Q: The target is a DNA-deoxyinosine glycosylase from Pseudoxanthomonas, possibly just one domain of it: MEEVLTGLPPVVASDCRVLILGSMPGAASIQASRYYAHPRNRFWPLMAALADVPEEASYGERLVALQRGGIGLWDVIGECRRAGSLDSAIVRGSERANALVPLIVSLGQLRVIAFNGATAASLFRRHVEPHLPELRQPVQRIALPSTSPAHAAMGLEALREAWSVLAPWREGSAHGGTGLRAQA

The starting design is an 89-residue minibinder: MKEKLKKLIDLIEEALPGSKIHLAIDKEGVAIEVKAKEEKDPGVLEILVDPPPIGYLEVKAIGANIDAESLEKIAKAAEELYEELEKEQ

In silico complex, binder last:
């Protein structure tokens, strides 16, 4: 018996400069309707330093802080079919990408698409990139190591170092206009 | 726990021959990341078996060339491991 599993809606403001994409939300995130909800996911600890998001903040406060920092969230895969009794057992080939093309085209200030995990990057290149028109501004793609607790080979300090590549936009984050820029 | 974990690993190797398996065990549970053999765009199987107080079980295949029957066997083995770890509380 196959069941359709639907991911989370995008959390993206119109002035987004950095769009962070995961591959597909985990079961904890879907059940909670919250991004990166698994207690051991390192995403929110990383955002504490990177985007001035307090670790103890409520989920709503976290989203506000991200948006103030010019950061948006979504996932590459937004729908798939699951097999069996486990929430995350996916029928191969059933993945459907989110409508990322219209979103990305609408984001006139977008400078970086960051992938939370190499799998997100490969899914984007396979499912989204072929349909993406030439953008008005250059947009850098940065694949980052996954924050998932399953990616245990990389501890929190190594993750902080790898994800710090996104930090340059924060130098002017109080005004939102100076997010992640290579010139920063 | 060793017997259930071995069964789970064996099923993973059967379903994804030649994959790279990273296993981490700590006080919170078991985390397994499996990267398929492909040089380009390897699929990933993520498994989290976290007994209480976390109380979480996930088997997530992302872009991996694994059929539904094999995935269900892996999921069942992960559930058996979870149940065993839960008893050890």
């Amino acid at each position: 018996m196959e069941e359709v599993l639907t991911g989370l809606p995008p959390v993206v403001a119109s002035d987004c400069r950095v769009l962070i994409l995961g591959s597909m939300p985990g079961a904890a995130s879907i059940q909670a309707s919250r991004y990166y909800a698994h207690p051991r996911n390192r995403f929110w600890p990383l955002m504490a330093a990177l985007a001035d998001v307090p670790e103890e903040a409520s989920y709503g406060e976290r989203l506000v802080a991200l948006q103030r920092g010019g950061i948006g969230l979504w996932d590459v895969i937004g729908e798939c079919r699951r097999a069996g009794s486990l929430d995350s057992a996916i029928v191969r080939g059933s993945e459907r990408a989110n409508a990322l093309v219209p979103l990305i085209v609408s984001l006139g200030q977008l400078r970086v698409i960051a992938f939370n995990g190499a799998t997100a990057a490969s899914l984007f290149r396979r499912h989204v990139e072929p349909h993406l028109p030439e953008l008005r501004q250059p947009v850098q793609r940065i694949a980052l190591p996954s924050t998932s607790p399953a990616h245990a080979a990389m501890g929190l300090e190594a993750l902080r170092e790898a994800w710090s590549v996104l930090a340059p936009w924060r130098e002017g984050s109080a005004h939102g206009g100076t997010g992640l820029r290579a010139q920063a | 726990m060793k017997e259930k974990l071995k069964k789970l690993i064996d099923l993973i190797e059967e379903a994804l021959p030649g994959s790279k398996i990273h296993l981490a065990i700590d006080k919170e549970g078991v985390a397994i990341e499996v990267k398929a053999k492909e040089e380009k765009d390897p699929g990933v199987l993520e498994i989290l078996v976290d007994p209480p107080p976390i109380g979480y079980l996930e088997v997530k295949a992302i872009g991996a060339n694994i059929d539904a029957e094999s995935l269900e066997k892996i999921a069942k083995a992960a559930e058996e491991l979870y149940e065993e770890l839960e008893k050890e509380q």

How does it sit on the target?

A: Every structure and binding effect here is a prediction, and none of these binders has been made or tested. The binder lays its strands against several target loops. Its Leu48 rests on the target's His38, Pro149 and Ala150, while its Glu33 and Glu46 hydrogen bond to the target's His151 and Ser148. Binder Asp26 and Asp50 form salt bridges with target Arg40, and the binder's fourth strand and second helix lie near the target stretch from Leu86 to Arg92. Each round mutates the reference, the best design so far, which begins as this one.

Q: Weaker or stronger: the binder with Lys40Arg?

A: Neither, by prediction, so the reference stays. The binder's loop residue Lys40 sits near the target's Arg125, one positive charge beside another. An arginine in its place makes no lasting contact. The close approach disappears, but the charge is still positive and no attraction is added, which may be why little changes.

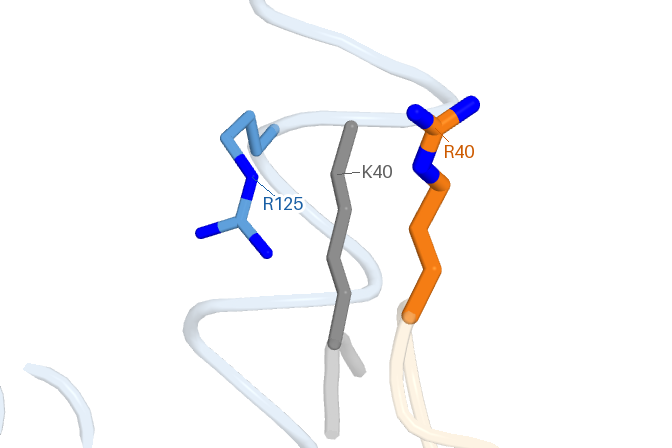
Lys40Arg near target Arg125, with the old side chain in gray, the new one in orange and target residues in blue. The close-ups each come from a single predicted structure, whose polar contacts are dashed; the text follows the consensus of the predictions, so the two can differ.

Q: I'm deciding whether to order the Glu72Pro variant. Does it bind better or worse than the reference?

A: It is predicted to bind about the same, and is not kept. Neither side chain at this spot in the second helix holds on to the target. Elsewhere, binder Ile62 gains contact with target Ile90, and binder Lys40 no longer lies close to target Arg125. Proline often disrupts helices, but no net cost shows here.

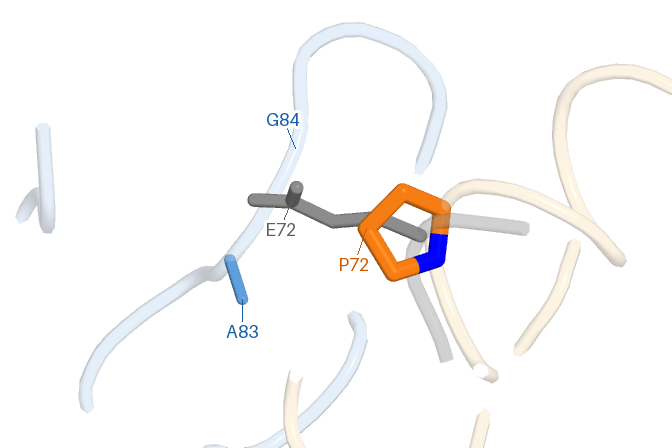
Glu72Pro with target Ala83 and Gly84.

Q: Does Leu71Phe leave binding unchanged?

A: Yes, essentially unchanged in the model, so Leu71 remains. This residue of the second helix leans on the target's Ala89, and phenylalanine does likewise. The larger ring finds no new partner, so it seems to do the same hydrophobic job.

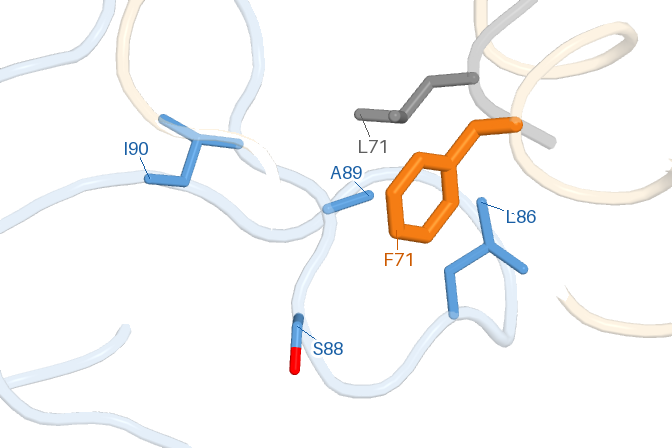
Leu71Phe with target Leu86, Ser88, Ala89 and Ile90.

Q: Is the binder with Ala75Trp weaker or stronger?

A: Neither, as computed, and the reference holds. One helical turn further on, alanine and tryptophan both rest against the target's Leu86. The variant loses the salt bridge from binder Asp26 to target Arg40, but also the like-charge pairing of binder Lys40 with target Arg125. Those effects might offset each other.

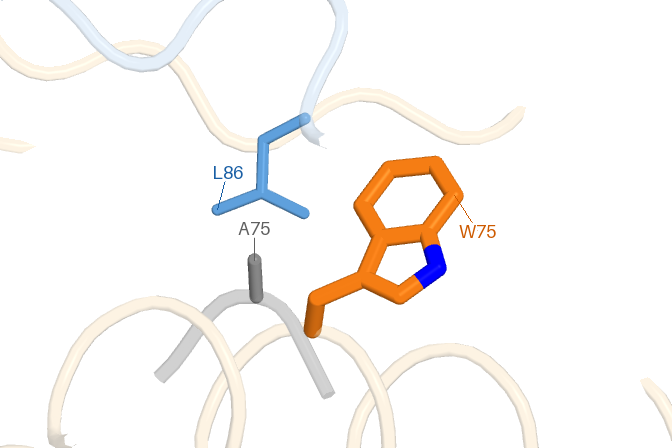
Ala75Trp with target Leu86.

Q: Would a variant with both Glu46Phe and Glu72Gln bind better or worse?

A: Far worse, the prediction says, and both are dropped. In the reference, Glu46 on the third strand hydrogen bonds to the target's Ser148 and touches its Ala150, while Glu72 has no regular partner. The variant cannot be placed reliably on the target. Phenylalanine cannot make that hydrogen bond, which makes it the likelier culprit, though this round does not separate the two mutations.

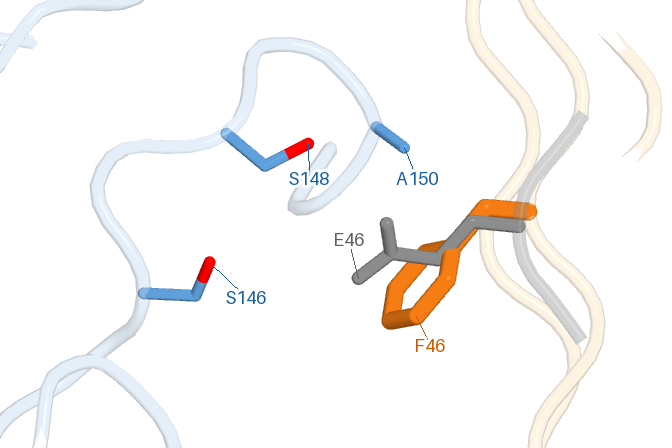
Glu46Phe with target Ser146, Ser148 and Ala150.

Q: Do Glu28Asp and Ile32Lys together leave binding unchanged?

A: No, predicted binding falls sharply, so neither is kept. The binder's loop residue Glu28 lies against target Arg40, and Ile32 on the second strand only grazes target Ala150. The variant has no well-defined position on the target. Aspartate shortens the reach toward the arginine, and lysine puts a charge in place of a hydrophobic strand residue. Either or both could be responsible.

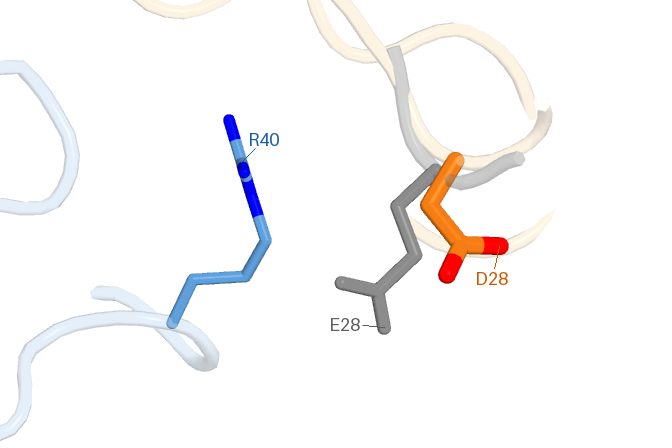
Glu28Asp with target Arg40.

Q: Weaker or stronger with Val30Glu?

A: Much weaker in the prediction, and the reference stands. Val30, on the second strand, just brushes the target's Arg40. An acid near an arginine sounds attractive, yet the model no longer settles on a binding arrangement. So faint a contact does not explain the loss. Valine suits strands well and may be supporting the binder's own fold.

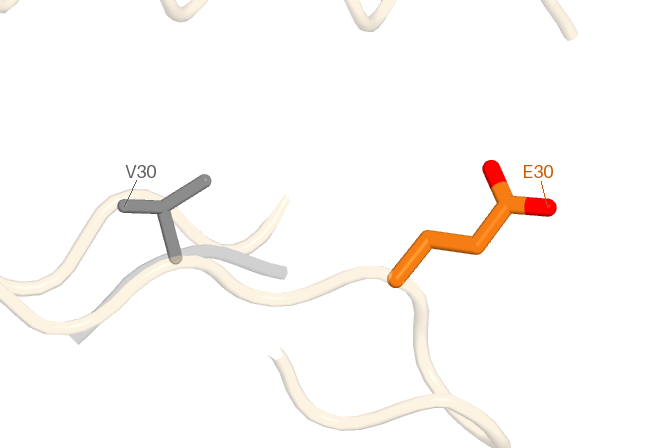
Val30Glu, with the variant laid onto the earlier design's pose and no target residue close enough to be drawn.

Q: If I order Leu48Ala, should I expect better or worse binding?

A: Expect much worse binding, so Leu48 stays. From the third strand, the leucine reaches the target's His38, Pro149 and Ala150, bridging separate loops. With alanine, no trustworthy complex emerges. A methyl group is probably too small to fill that space and bury those surfaces.

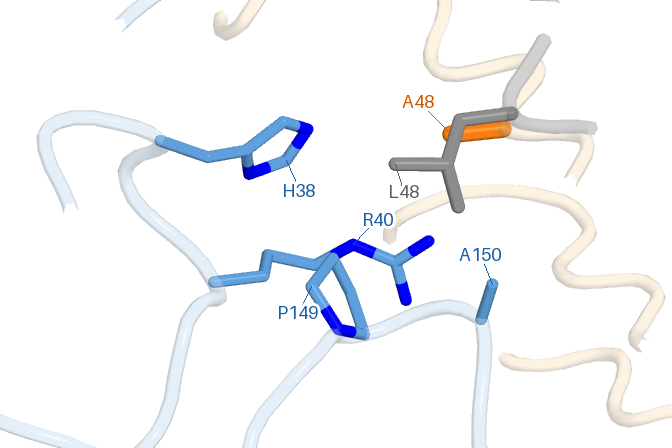
Leu48Ala with target His38, Arg40, Pro149 and Ala150.

Q: Does Glu46Leu on its own leave binding the same?

A: No, computed binding goes down, and the mutation is set aside. Leucine cannot reproduce the glutamate's hydrogen bond to target Ser148, and the variant's placement is uncertain. Both hydrophobic replacements tried here accompany a loss, which suggests that this site wants a polar partner for the serine.

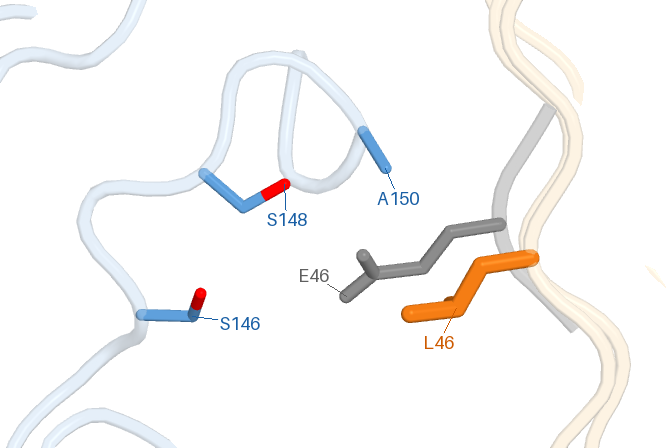
Glu46Leu with target Ser146, Ser148 and Ala150.

Q: And the binder with Ile54Val, weaker or stronger?

A: Weaker, according to the model, so the reference keeps Ile54. This loop residue nestles against the target's Arg40, whereas valine, one carbon smaller, hardly reaches it. The lost packing plausibly explains the drop, which comes even though binder Lys40 is no longer close to target Arg125.

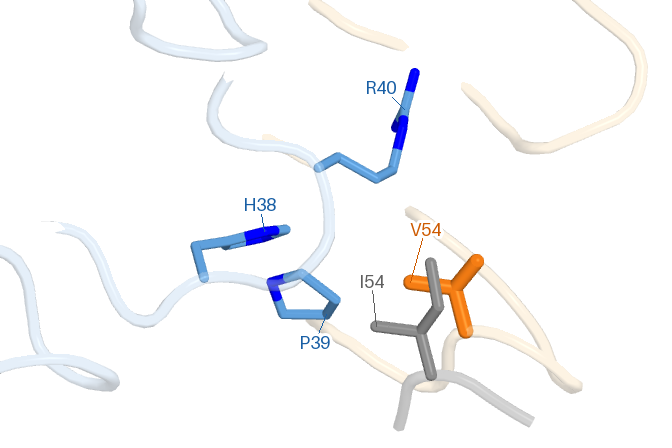
Ile54Val with target His38, Pro39 and Arg40.

Q: Suppose I order Glu33Gln combined with Ala61Val. Is binding better or worse?

A: Worse, by prediction, and neither is carried forward. Glu33, on the second strand, lies against the target's His151 and hydrogen bonds to it. Ala61, on the fourth, lightly touches target Ser88 and Ile90. How the variant sits is unclear. Glutamine can still hydrogen bond but lacks the charge, and valine may crowd its neighbors, so the blame cannot be assigned to one.

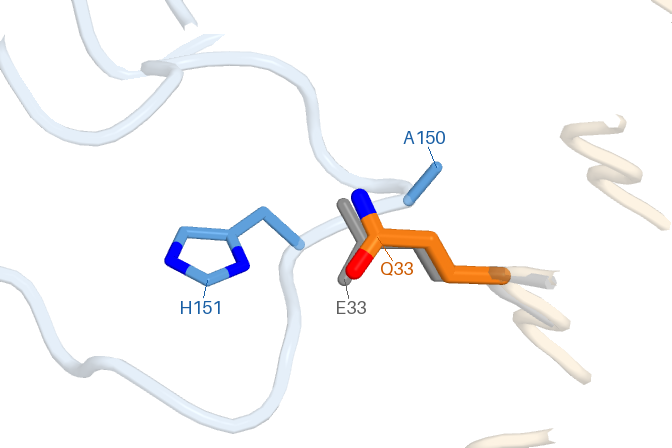
Glu33Gln with target Ala150 and His151.

Q: Is binding unchanged by Asn65Ile?

A: No, modelled binding drops, and Asn65 is retained. This loop asparagine rests on the target's Arg92 and hydrogen bonds to it. Isoleucine gives no dependable picture of the complex. Its side chain cannot hydrogen bond, and its branched shape may also suit the loop less well.

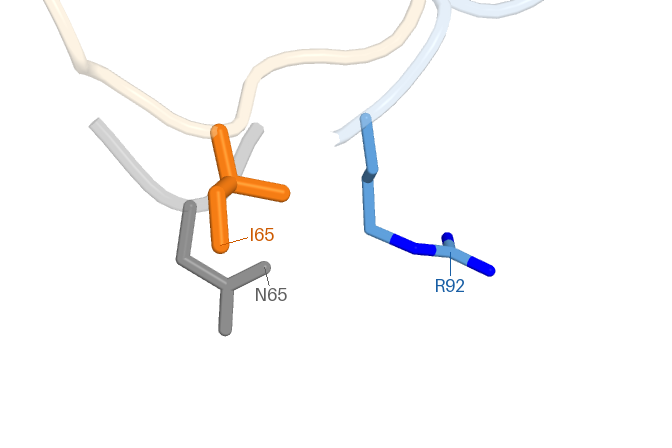
Asn65Ile with target Arg92.

Q: Weaker or stronger: the binder with Ala36Ser and Leu57Ala?

A: Much stronger, as predicted, and this becomes the reference. Position 36, in a loop, has no persistent target contact before or after. Leu57, on the fourth strand, has none either, but Ala57 makes a backbone hydrogen bond with the backbone of target Ala89. Binder Val59 gains similar bonds to target Ala89 and Val91, and binder Ala61 to target Val91.

In effect, the binder's strand pairs with the target's, as in a beta sheet. This apparently outweighs what the binder gives up: His22's hydrogen bond to target Ala153, and the packing of Leu71 and Ala75 on target Ala89 and Leu86. Removing the leucine's bulk may let the backbones meet, but neither mutation appears alone, so the credit belongs to the pair.

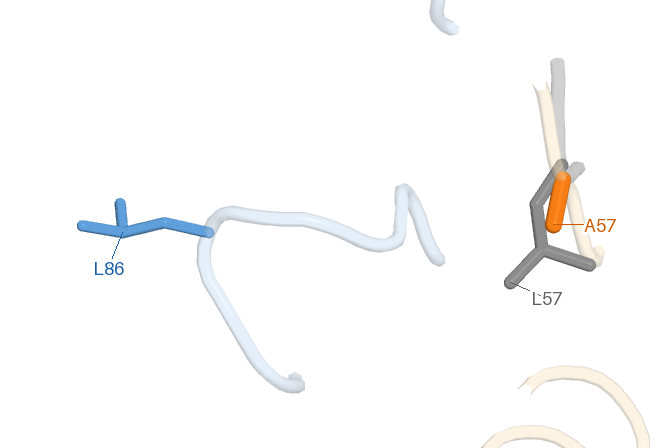
Leu57Ala with target Leu86.

Q: I'm considering Tyr56Ile on top of those two. Does it bind better or worse than the new reference?

A: Far better, the prediction indicates, and it joins the reference. Tyr56, on the fourth strand, lies against the target's Ala28 and His38 and hydrogen bonds to the backbone of Ala28. Isoleucine leaves Ala28, keeps His38 and gains target Pro39. A compact, strand-favoring hydrophobic side chain seems to fit the histidine and proline well enough to more than repay the lost hydrogen bond.

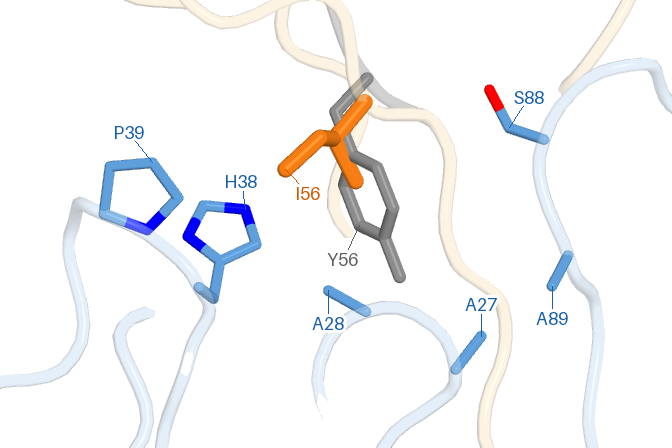
Tyr56Ile with target Ala27, Ala28, His38, Pro39, Ser88 and Ala89.

Q: Does Glu33Tyr leave binding unchanged?

A: No, predicted binding falls steeply, and the reference is left as it is. Tyrosine touches the target's Ala150 and His151 just as glutamate does, but loses the hydrogen bond to His151. Binder Ile56 also slips off target Pro39. Together with the earlier Glu33Gln pair, this suggests that the carboxylate matters, though only this round changes position 33 alone.

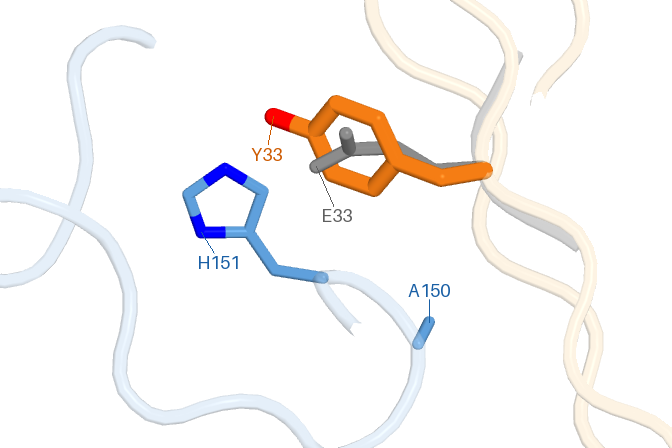
Glu33Tyr with target Ala150 and His151.

Q: Which design is best overall?

A: The one carrying Ala36Ser, Leu57Ala and Tyr56Ile, which has a confidently modelled interface and is predicted to bind far better than the start: MKEKLKKLIDLIEEALPGSKIHLAIDKEGVAIEVKSKEEKDPGVLEILVDPPPIGIAEVKAIGANIDAESLEKIAKAAEELYEELEKEQ

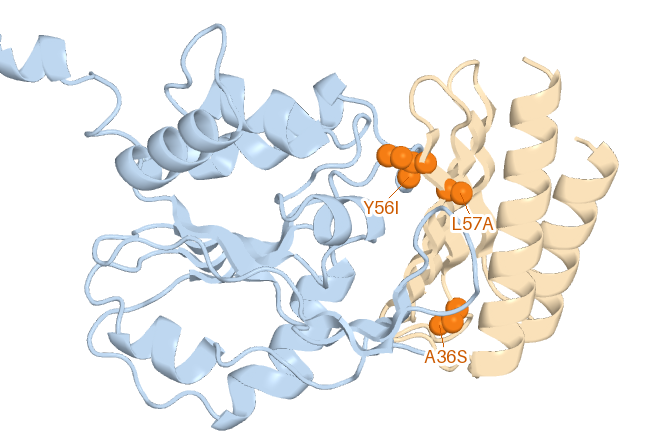
The whole final complex, with the target in pale blue, the binder in pale orange and the side chains that differ from the start as orange spheres.

Q: What does this target want from a binder?

A: The predictions favor a binder strand that pairs with the target's backbone, as Val59 and Ala61 do in the final design along target Val91 to Gly93. That pairing arrives with a small alanine at binder position 57, accompanied by Ser36.

They also favor well-fitted hydrophobic side chains around the target's His38, Pro39 and Arg40: isoleucine at binder positions 54 and 56, and leucine at 48, which also covers target Pro149 and Ala150. Polar target residues appear to need polar partners, with binder Glu33 for His151, Glu46 for Ser148 and, at least in the starting arrangement, Asn65 for Arg92. Binder Asp26 and Asp50 pair with target Arg40, and Asp41 with target Arg125, though no round mutates these aspartates.

The predictions argue against shrinking binder residues 48 or 54, swapping those hydrogen-bonding side chains for hydrophobic or aromatic ones, and introducing charge at 30 or, less certainly, 32. Extra bulk at 71 or 75 brings no predicted gain in the starting design.